# Shaping an antibody Fv against a HicB antitoxin

Target, a HicB family antitoxin of a type II toxin-antitoxin system: MRKLTCYAWGRPGDWEAICVDYDLPAQGETLDEVRRELADAVDTYLEYVADLPASERQAFLNRKAPLSLRLRLSLESKASQVLTALRLTSDRGGLARARFVVTPTA

Starting Fv: VH: QVQLKQSGPGLVAPSQSLSITCTVSGFSLSLVSVSWVRQPPGKGLEWLGVIWPAGHTAYNSALKSRLTISKDNSKSQVFLKMNSLQSEDTARYYCASSSYLNNNMEYWGQGTSVTVSA VL: DVLMTQSPLSLPVSLGDQASISCRSSQSLFFSDGNDNLEWYLQKPGQSPKLLIYKVSNRASGVPNRFSGSGSGTDFTLKISRVEAEDLGVYYCFQRLVTRFTFGGGTKLEIK

The two are predicted to dock like this:
Amino acid sequence: MRKLTCYAWGRPGDWEAICVDYDLPAQGETLDEVRRELADAVDTYLEYVADLPASERQAFLNRKAPLSLRLRLSLESKASQVLTALRLTSDRGGLARARFVVTPTA
Amino acid sequence: QVQLKQSGPGLVAPSQSLSITCTVSGFSLSLVSVSWVRQPPGKGLEWLGVIWPAGHTAYNSALKSRLTISKDNSKSQVFLKMNSLQSEDTARYYCASSSYLNNNMEYWGQGTSVTVSA
Amino acid sequence: DVLMTQSPLSLPVSLGDQASISCRSSQSLFFSDGNDNLEWYLQKPGQSPKLLIYKVSNRASGVPNRFSGSGSGTDFTLKISRVEAEDLGVYYCFQRLVTRFTFGGGTKLEIK
């Protein structure tokens, strides 16, 4: 089973997310919505890739978000976790951040 | 050889819906992303949204509640629908596609002039 | 949202001059590894926009080498080494960080 790394950030009503293993972004109004949108996008993407000619499939399967973006999102997620543990920012209306895993259903 | 041809109405009554079709030739629509951009008269460009090869979408956050982008890969058509038009939505509306495996806006349609007037 | 600020708003030049157009983003667009989220577009009078530069510095197909892009982080520049009449129009920078893409306000290049 493959586990895919995803990040989300936002405010109530205004969330963005990305699955960095396939460079698949999503938008939503809540964290739960962007998680569902990403899970659906991953499943649709992998079905689409499976239908491509064999010569094209590997390019899509290896298409990750840029390394610099992956590092930025990882660091921001860790910083957010530290600030939340120290009770510094979570209730002040700043951007909420989450790291989560998506597992393809197909 | 890549061409994007747009069709749709030029005059729309207030509170009505806009529908524009973008027909893509020279690429398989399943391999490129398509974006929508508008330009009010005498003003700059405003990005509206995108549909990616697999069919998921993203939108300008201020307009998301009124926008729907969809496509039919078999007909090589991408659709923009925008609801509840007002005079501020008067603009030239463009579709633009990426090249293969890219997400840029490399190929542009001719634009569709849309006027919203009572 | 990422705010993109262009300067100048209007740039009068003589043919053959170098032109320089600035774009500043309200937040960093990359970490300097070449996978940048900044593009430049030209819209000539009466025409659709045309991609000039992608990933900060890469020229799109068919774009003359007198166009060059540079910058990193929040500050970006488009240069035209010798302006020709075909270069007149409005130049837009564009950022594509994740899902909330935005254009700059535009810079009009015109002959003085």
């Amino acid at each position: 089973m493959r586990k895919l790394t995803c990040y989300a950030w936002g405010r109530p009503g205004d969330w963005e997310a990305i699955c960095v293993d396939y460079d698949l972004p999503a938008q939503g109004e809540t964290l739960d919505e962007v998680r569902r949108e990403l899970a659906d996008a991953v499943d649709t993407y992998l079905e689409y890739v499976a239908d491509l000619p064999a010569s094209e499939r590997q390019a899509f399967l290896n298409r990750k978000a840029p390394l610099s973006l992956r590092l930025r999102l990882s660091l921001e997620s860790k910083a957010s976790q530290v600030l939340t543990a120290l009770r510094l920012t979570s209730d002040r209306g700043g951007l909420a951040r989450a790291r989560f895993v998506v597992t393809p259903t197909a | 050889q890549v061409q994007l041809k747009q069709s749709g109405p030029g005059l729309v009554a207030p509170s009505q819906s806009l529908s524009i079709t973008c027909t893509v030739s020279g690429f398989s629509l399943s391999l490129v992303s398509v974006s929508w951009v508008r330009q009010p008269p005498g003003k700059g460009l405003e990005w509206l949204g995108v549909i990616w090869p697999a069919g998921h979408t993203a939108y300008n956050s201020a307009l998301k509640s009124r926008l729907t982008i969809s496509k039919d890969n078999s007909k090589s058509q991408v659709f923009l629908k925008m609801n509840s038009l007002q005079s501020e939505d008067t603009a030239r509306y463009y579709c633009a596609s990426s090249s293969y495996l890219n997400n840029n806006m490399e190929y542009w349609g001719q634009g569709t002039s849309v006027t919203v007037s009572a | 949202d990422v705010l993109m600020t262009q300067s100048p708003l209007s740039l009068p030049v003589s043919l053959g001059d170098q032109a320089s157009i600035s774009c500043r983003s309200s937040q960093s667009l990359f970490f300097s590894d070449g996978n940048d989220n900044l593009e430049w577009y030209l819209q000539k009078p009466g025409q659709s926009p045309k991609l000039l530069i992608y990933k900060v510095s890469n020229r799109a197909s068919g774009v003359p080498n007198r166009f060059s892009g540079s910058g990193s982080g929040t500050d970006f520049t488009l240069k035209i080494s010798r302006v020709e009449a075909e270069d007149l129009g409005v130049y837009y920078c564009f950022q594509r960080l994740v899902t909330r893409f935005t254009f700059g306000g535009g810079t009009k290049l015109e002959i003085k």

The site spans target strands (including W9, E16, P25 and Q27), helices (including A41, Y48, F60 and R72) and nearby loops. Numbering is sequential along each chain, and binder residues are marked heavy or light. All structures and binding effects here are inferred by computation, not observed. The incumbent is the best design so far.

## Step 1: heavy L101V

Q: Which is predicted to bind more tightly, the heavy L101V variant or the incumbent?

A: The incumbent. In CDR-H3, leucine rests against target F60. Valine yields no reliable pose, perhaps because it is too short to reach that ring.

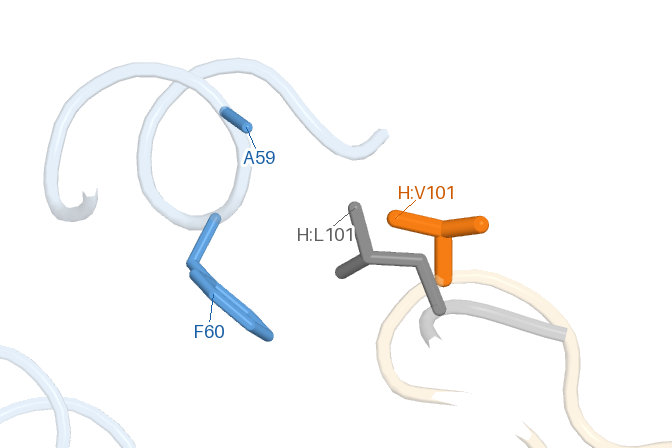
Heavy L101V beside target A59 and F60, with the old side chain gray, the new orange and target residues blue. These views use one predicted model apiece and draw its polar contacts as dashes; the text counts only contacts that most of the models share.

## Step 2: heavy N103T

Q: If only heavy N103T changes, how does predicted affinity compare?

A: It is roughly unchanged, so the incumbent stays. This CDR-H3 asparagine grazes target D23 and R63, while threonine grazes only R63. Light F31 gains contact with target L69, without evident benefit.

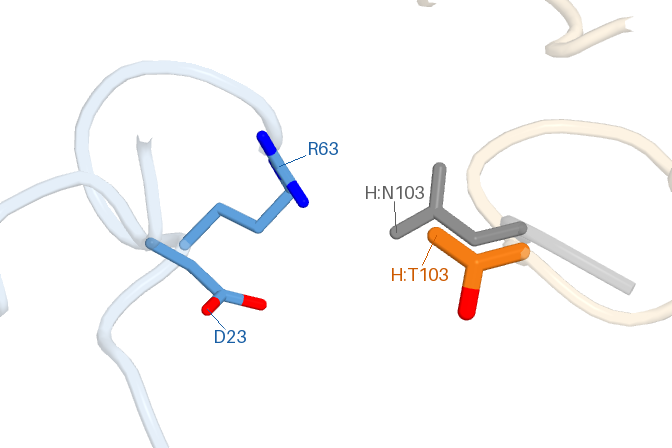
Heavy N103T beside target D23 and R63.

## Step 3: heavy H56Y

Q: Is heavy H56Y expected to increase affinity?

A: No, a large decrease is expected. The CDR-H2 histidine lies against target A41. Tyrosine leaves the binding mode uncertain, and its larger ring may not fit.

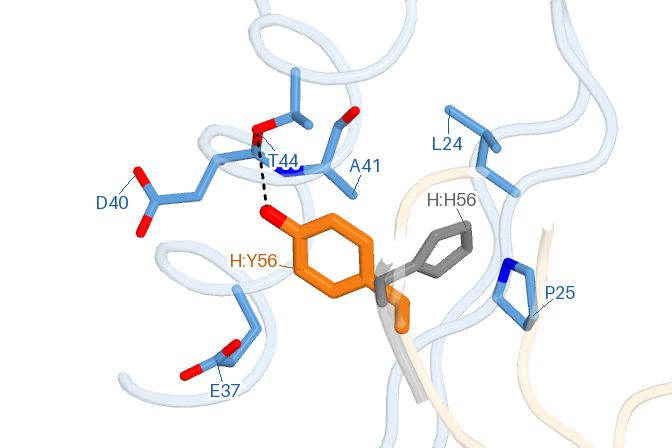
Heavy H56Y near target P25, E37 and A41.

## Step 4: light V98Y

Q: Between light V98Y and the incumbent, which has the tighter modelled binding?

A: The incumbent. This CDR-L3 valine nestles against target W9 and L69. No dependable pose emerges with tyrosine, suggesting limited room on that hydrophobic patch.

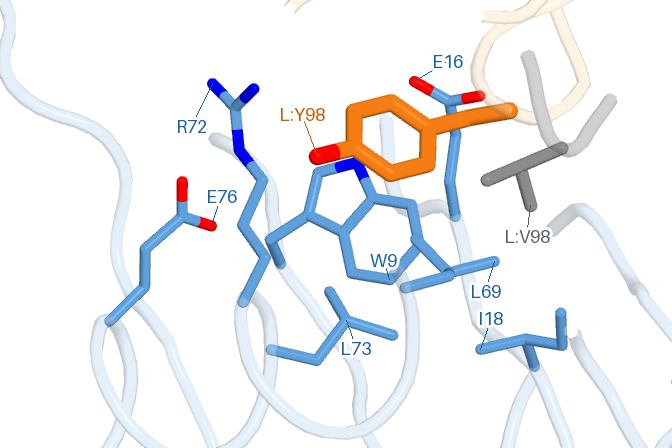
Light V98Y near target W9, I18 and L69.

## Step 5: light F31Y

Q: Imagine the incumbent with light F31Y. What happens to computed affinity?

A: It stays comparable, and the substitution is dropped. The CDR-L1 phenylalanine has no lasting target contact, and tyrosine only brushes target S68. Light F30 gains a backbone hydrogen bond to that serine, to little apparent effect.

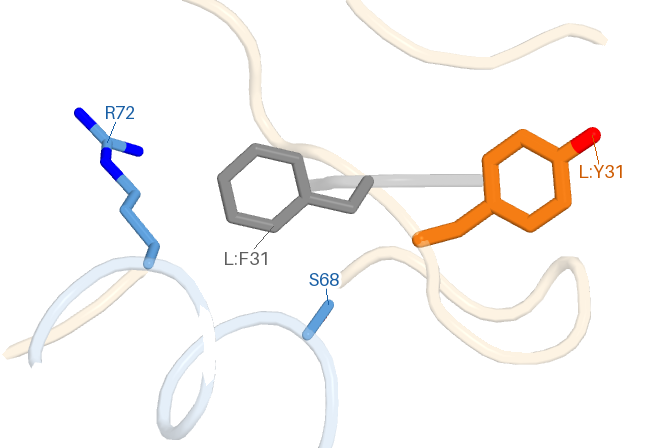
Light F31Y beside target S68 and R72.

## Step 6: heavy A58T

Q: Should heavy A58T raise predicted affinity?

A: No, a steep fall is predicted. In CDR-H2, alanine sits against target Q27. The threonine variant cannot be placed confidently, possibly because its hydroxyl would be buried without a partner.

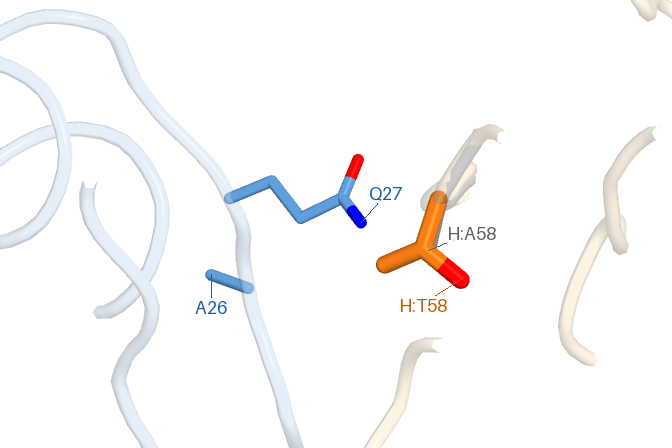
Heavy A58T laid onto the earlier design's pose, beside target A26 and Q27.

## Step 7: heavy L101I

Q: Compare heavy L101I with the incumbent: which is expected to hold the target more tightly?

A: The incumbent. Leucine contacts target F60, whereas its isomer gives no trustworthy pose. Isoleucine and valine both branch next to the backbone, so shape may matter here more than size.

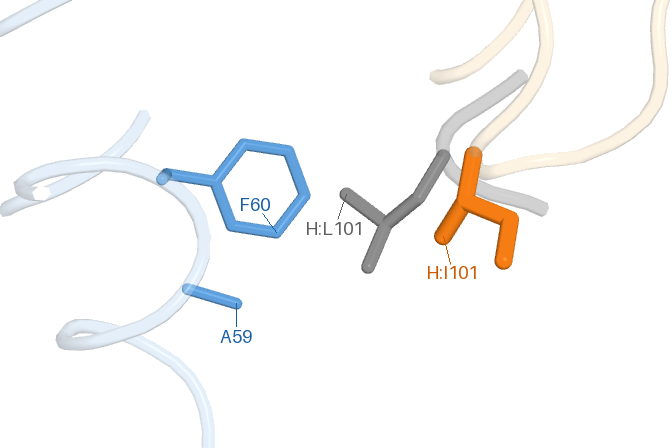
Heavy L101I beside target A59 and F60.

## Step 8: light T99E

Q: With light T99E as the sole difference, how does modelled affinity compare?

A: It is far lower. This CDR-L3 threonine hydrogen-bonds to target E16 and Q27 through both backbone and side chain, and touches target P25. Glutamate gives no settled pose, and its charge plausibly repels target E16.

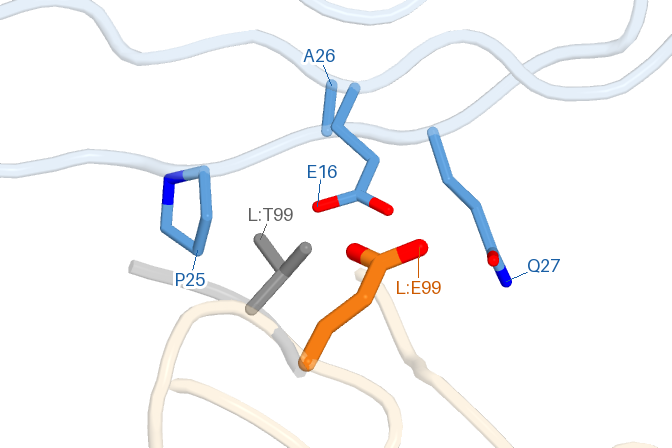
Light T99E near target E16, P25 and Q27.

## Step 9: light S28N

Q: Is light S28N expected to strengthen binding?

A: Yes, a gain is expected, and this variant becomes the incumbent. Serine and asparagine both make a backbone hydrogen bond from CDR-L1 to target R72, while light Q27 loses its hydrogen bond to that arginine. These contacts do not explain the gain.

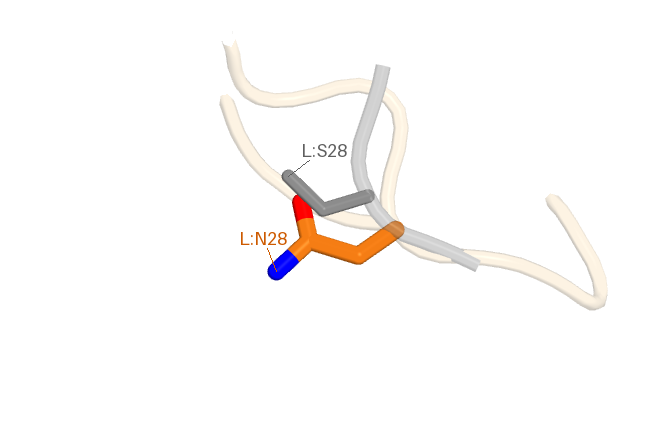
Light S28N, with no target residue close enough to draw.

## Step 10: heavy H56L

Q: Which is computed to bind more tightly, heavy H56L or the incumbent?

A: The incumbent, by far. Its histidine hydrogen-bonds to the backbone of target P25. Leucine instead lies against target A26, E37 and A41, and heavy Y100 gains a backbone hydrogen bond to target R63. Together with the tyrosine result, this suggests that histidine's precisely placed polar ring matters.

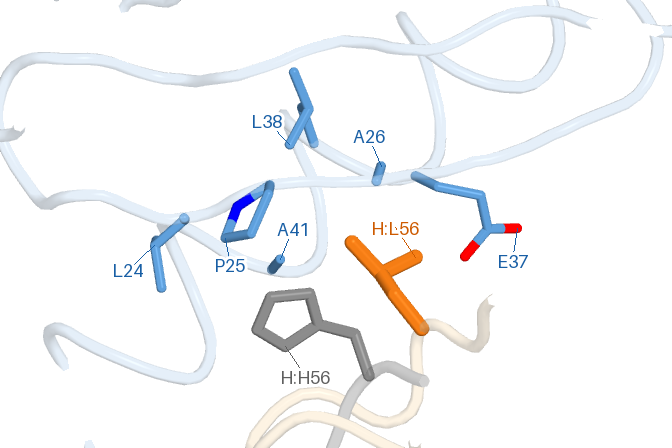
Heavy H56L near target P25, A26, E37 and A41.

## Step 11: light T99Y

Q: Suppose the incumbent carries light T99Y. Where does predicted affinity land?

A: Much lower. Threonine hydrogen-bonds to target E16 and Q27, while tyrosine produces no convincing pose. It retains a hydroxyl, but probably holds it too far out.

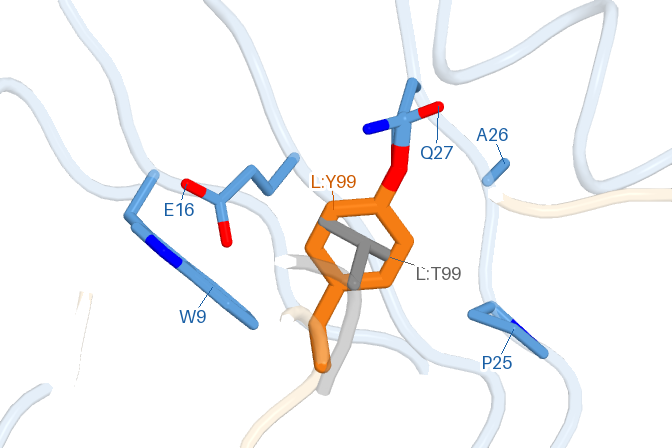
Light T99Y near target W9, E16 and Q27.

## Step 12: light T99M

Q: Is an affinity increase expected from light T99M?

A: No, a large loss is expected, with no reliable pose. Methionine lacks the hydroxyl that threonine offers target E16 and Q27. All the replacements tried are longer than threonine, so crowding may be their shared problem.

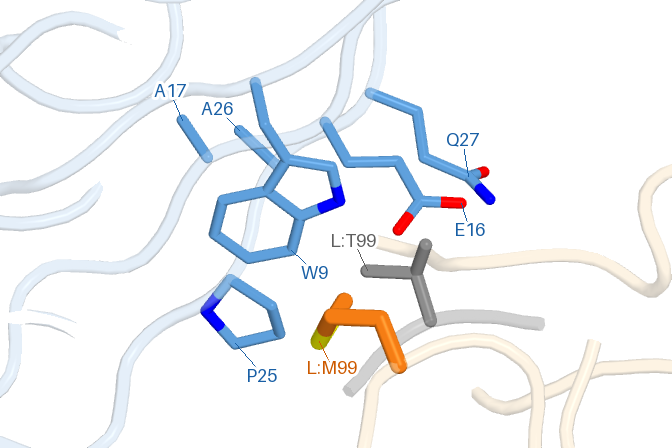
Light T99M near target E16, P25 and Q27.

## Step 13: light V98D

Q: Set light V98D against the incumbent: which is the tighter predicted binder?

A: The incumbent, by a wide margin. Valine leans on target W9, and aspartate leaves the pose unresolved. Burying a charge against tryptophan, near acidic target E16, is probably costly.

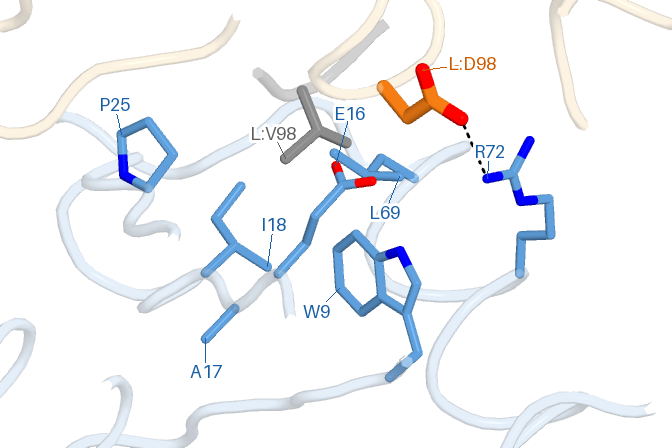
Light V98D near target W9, E16 and I18.

## Step 14: light V98M

Q: If light V98M is the only change, how does computed affinity compare?

A: It drops sharply. Valine's contact with target W9 gives way to an uncertain pose. Methionine is also hydrophobic, so valine's compact shape seems important.

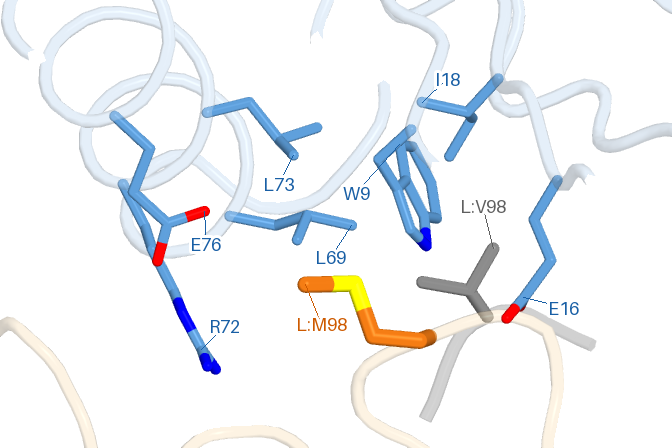
Light V98M near target W9, I18 and L69.

## Step 15: light G34L

Q: Is light G34L predicted to increase affinity?

A: Yes, an increase is predicted, and the substitution joins light S28N in the incumbent. Neither residue steadily contacts the target. However, light D33 gains packing and a salt bridge with target R72, light D36 meets target P66, and light N28 loses its backbone bond to target R72. Replacing flexible glycine may reshape CDR-L1.

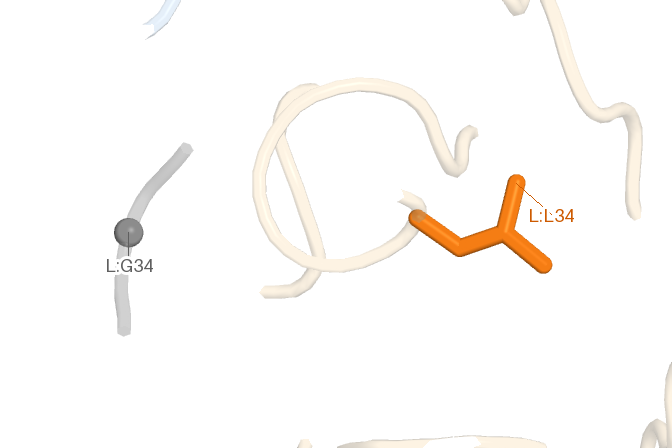
Light G34L, with the old binder laid onto the new pose and no target residue close enough to draw.

## Step 16: heavy A58I

Q: Which is modelled to bind more tightly, heavy A58I or the incumbent?

A: The variant, which is carried forward. Alanine reaches only target Q27, while isoleucine covers target P25, A26 and Q27. Heavy H56 regains contact with target A41, although light D33 stops packing against target R72. Threonine, similarly branched, fares badly in an earlier background, so nonpolar surface is the likely advantage.

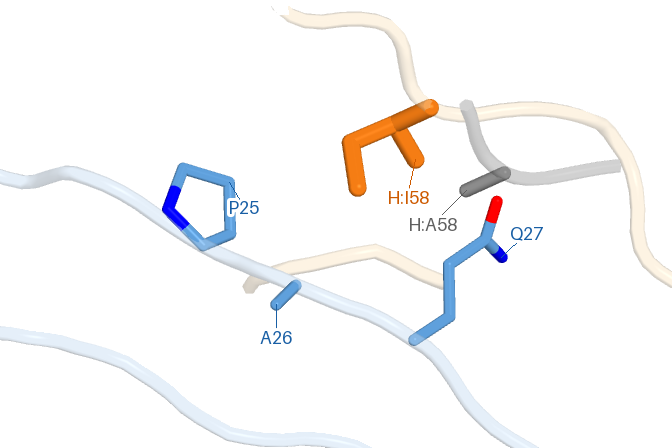
Heavy A58I beside target P25, A26 and Q27.

## Step 17: light L29D

Q: Imagine adding only light L29D. How does expected affinity compare?

A: It is about the same, and the incumbent stands. The CDR-L1 leucine has no persistent contact, whereas aspartate forms a salt bridge with target R11 and touches target L95. Light F30 also picks up target G10 and R97. The cost of stripping water from a charge may offset these additions.

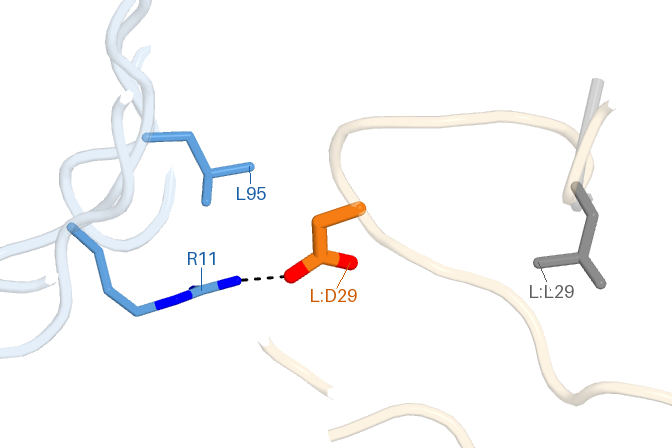
Light L29D near target R11 and L95, with the old binder laid onto the new pose.

## Step 18: heavy L101Y

Q: Is heavy L101Y expected to improve affinity?

A: No, little change is expected, so leucine stays. Both residues rest against target A59 and F60. Tyrosine loses the backbone hydrogen bond to target R63, and heavy Y100 loses its packing against target E56. Like leucine, tyrosine branches farther from the backbone, which may explain why it is tolerated.

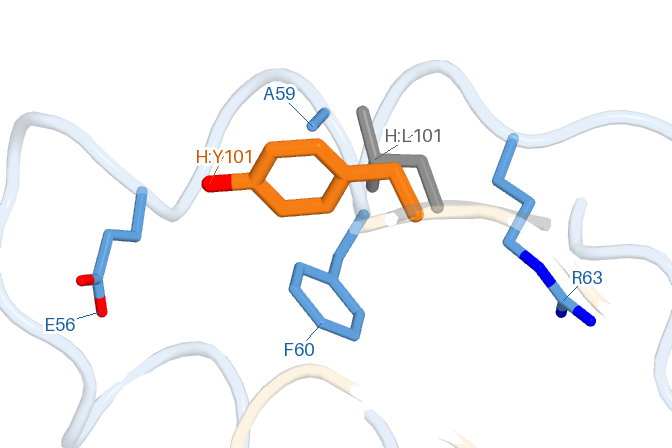
Heavy L101Y near target E56, A59, F60 and R63.

## What this target wants

The best design combines light S28N, light G34L and heavy A58I. It is predicted to bind far better than the start, with a confidently modelled interface.

Final Fv: VH: QVQLKQSGPGLVAPSQSLSITCTVSGFSLSLVSVSWVRQPPGKGLEWLGVIWPAGHTIYNSALKSRLTISKDNSKSQVFLKMNSLQSEDTARYYCASSSYLNNNMEYWGQGTSVTVSA VL: DVLMTQSPLSLPVSLGDQASISCRSSQNLFFSDLNDNLEWYLQKPGQSPKLLIYKVSNRASGVPNRFSGSGSGTDFTLKISRVEAEDLGVYYCFQRLVTRFTFGGGTKLEIK

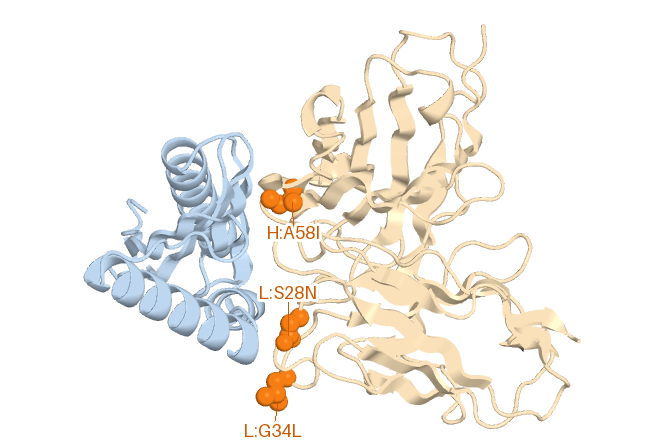
The final complex, with the target pale blue, the binder pale orange and side chains that differ from the start as orange spheres.

Against the target's strands, the predictions favor compact, hydrophobic valine at light 98 and small, hydrogen-bonding threonine at light 99. They also favor histidine at heavy 56 and nonpolar isoleucine at heavy 58. Beside target F60, heavy 101 suits leucine or tyrosine. In CDR-L1, light N28 and L34 are preferred, apparently for indirect reasons.

Other modelled contacts remain untested by substitution. Light R100 forms salt bridges with target D14 and E16, heavy S30, P53 and N73 hydrogen-bond to target Y48, and heavy Y100 engages target E56.

The predictions argue against long or acidic side chains at light 98 and 99, tyrosine or leucine at heavy 56, threonine at heavy 58, and valine or isoleucine at heavy 101.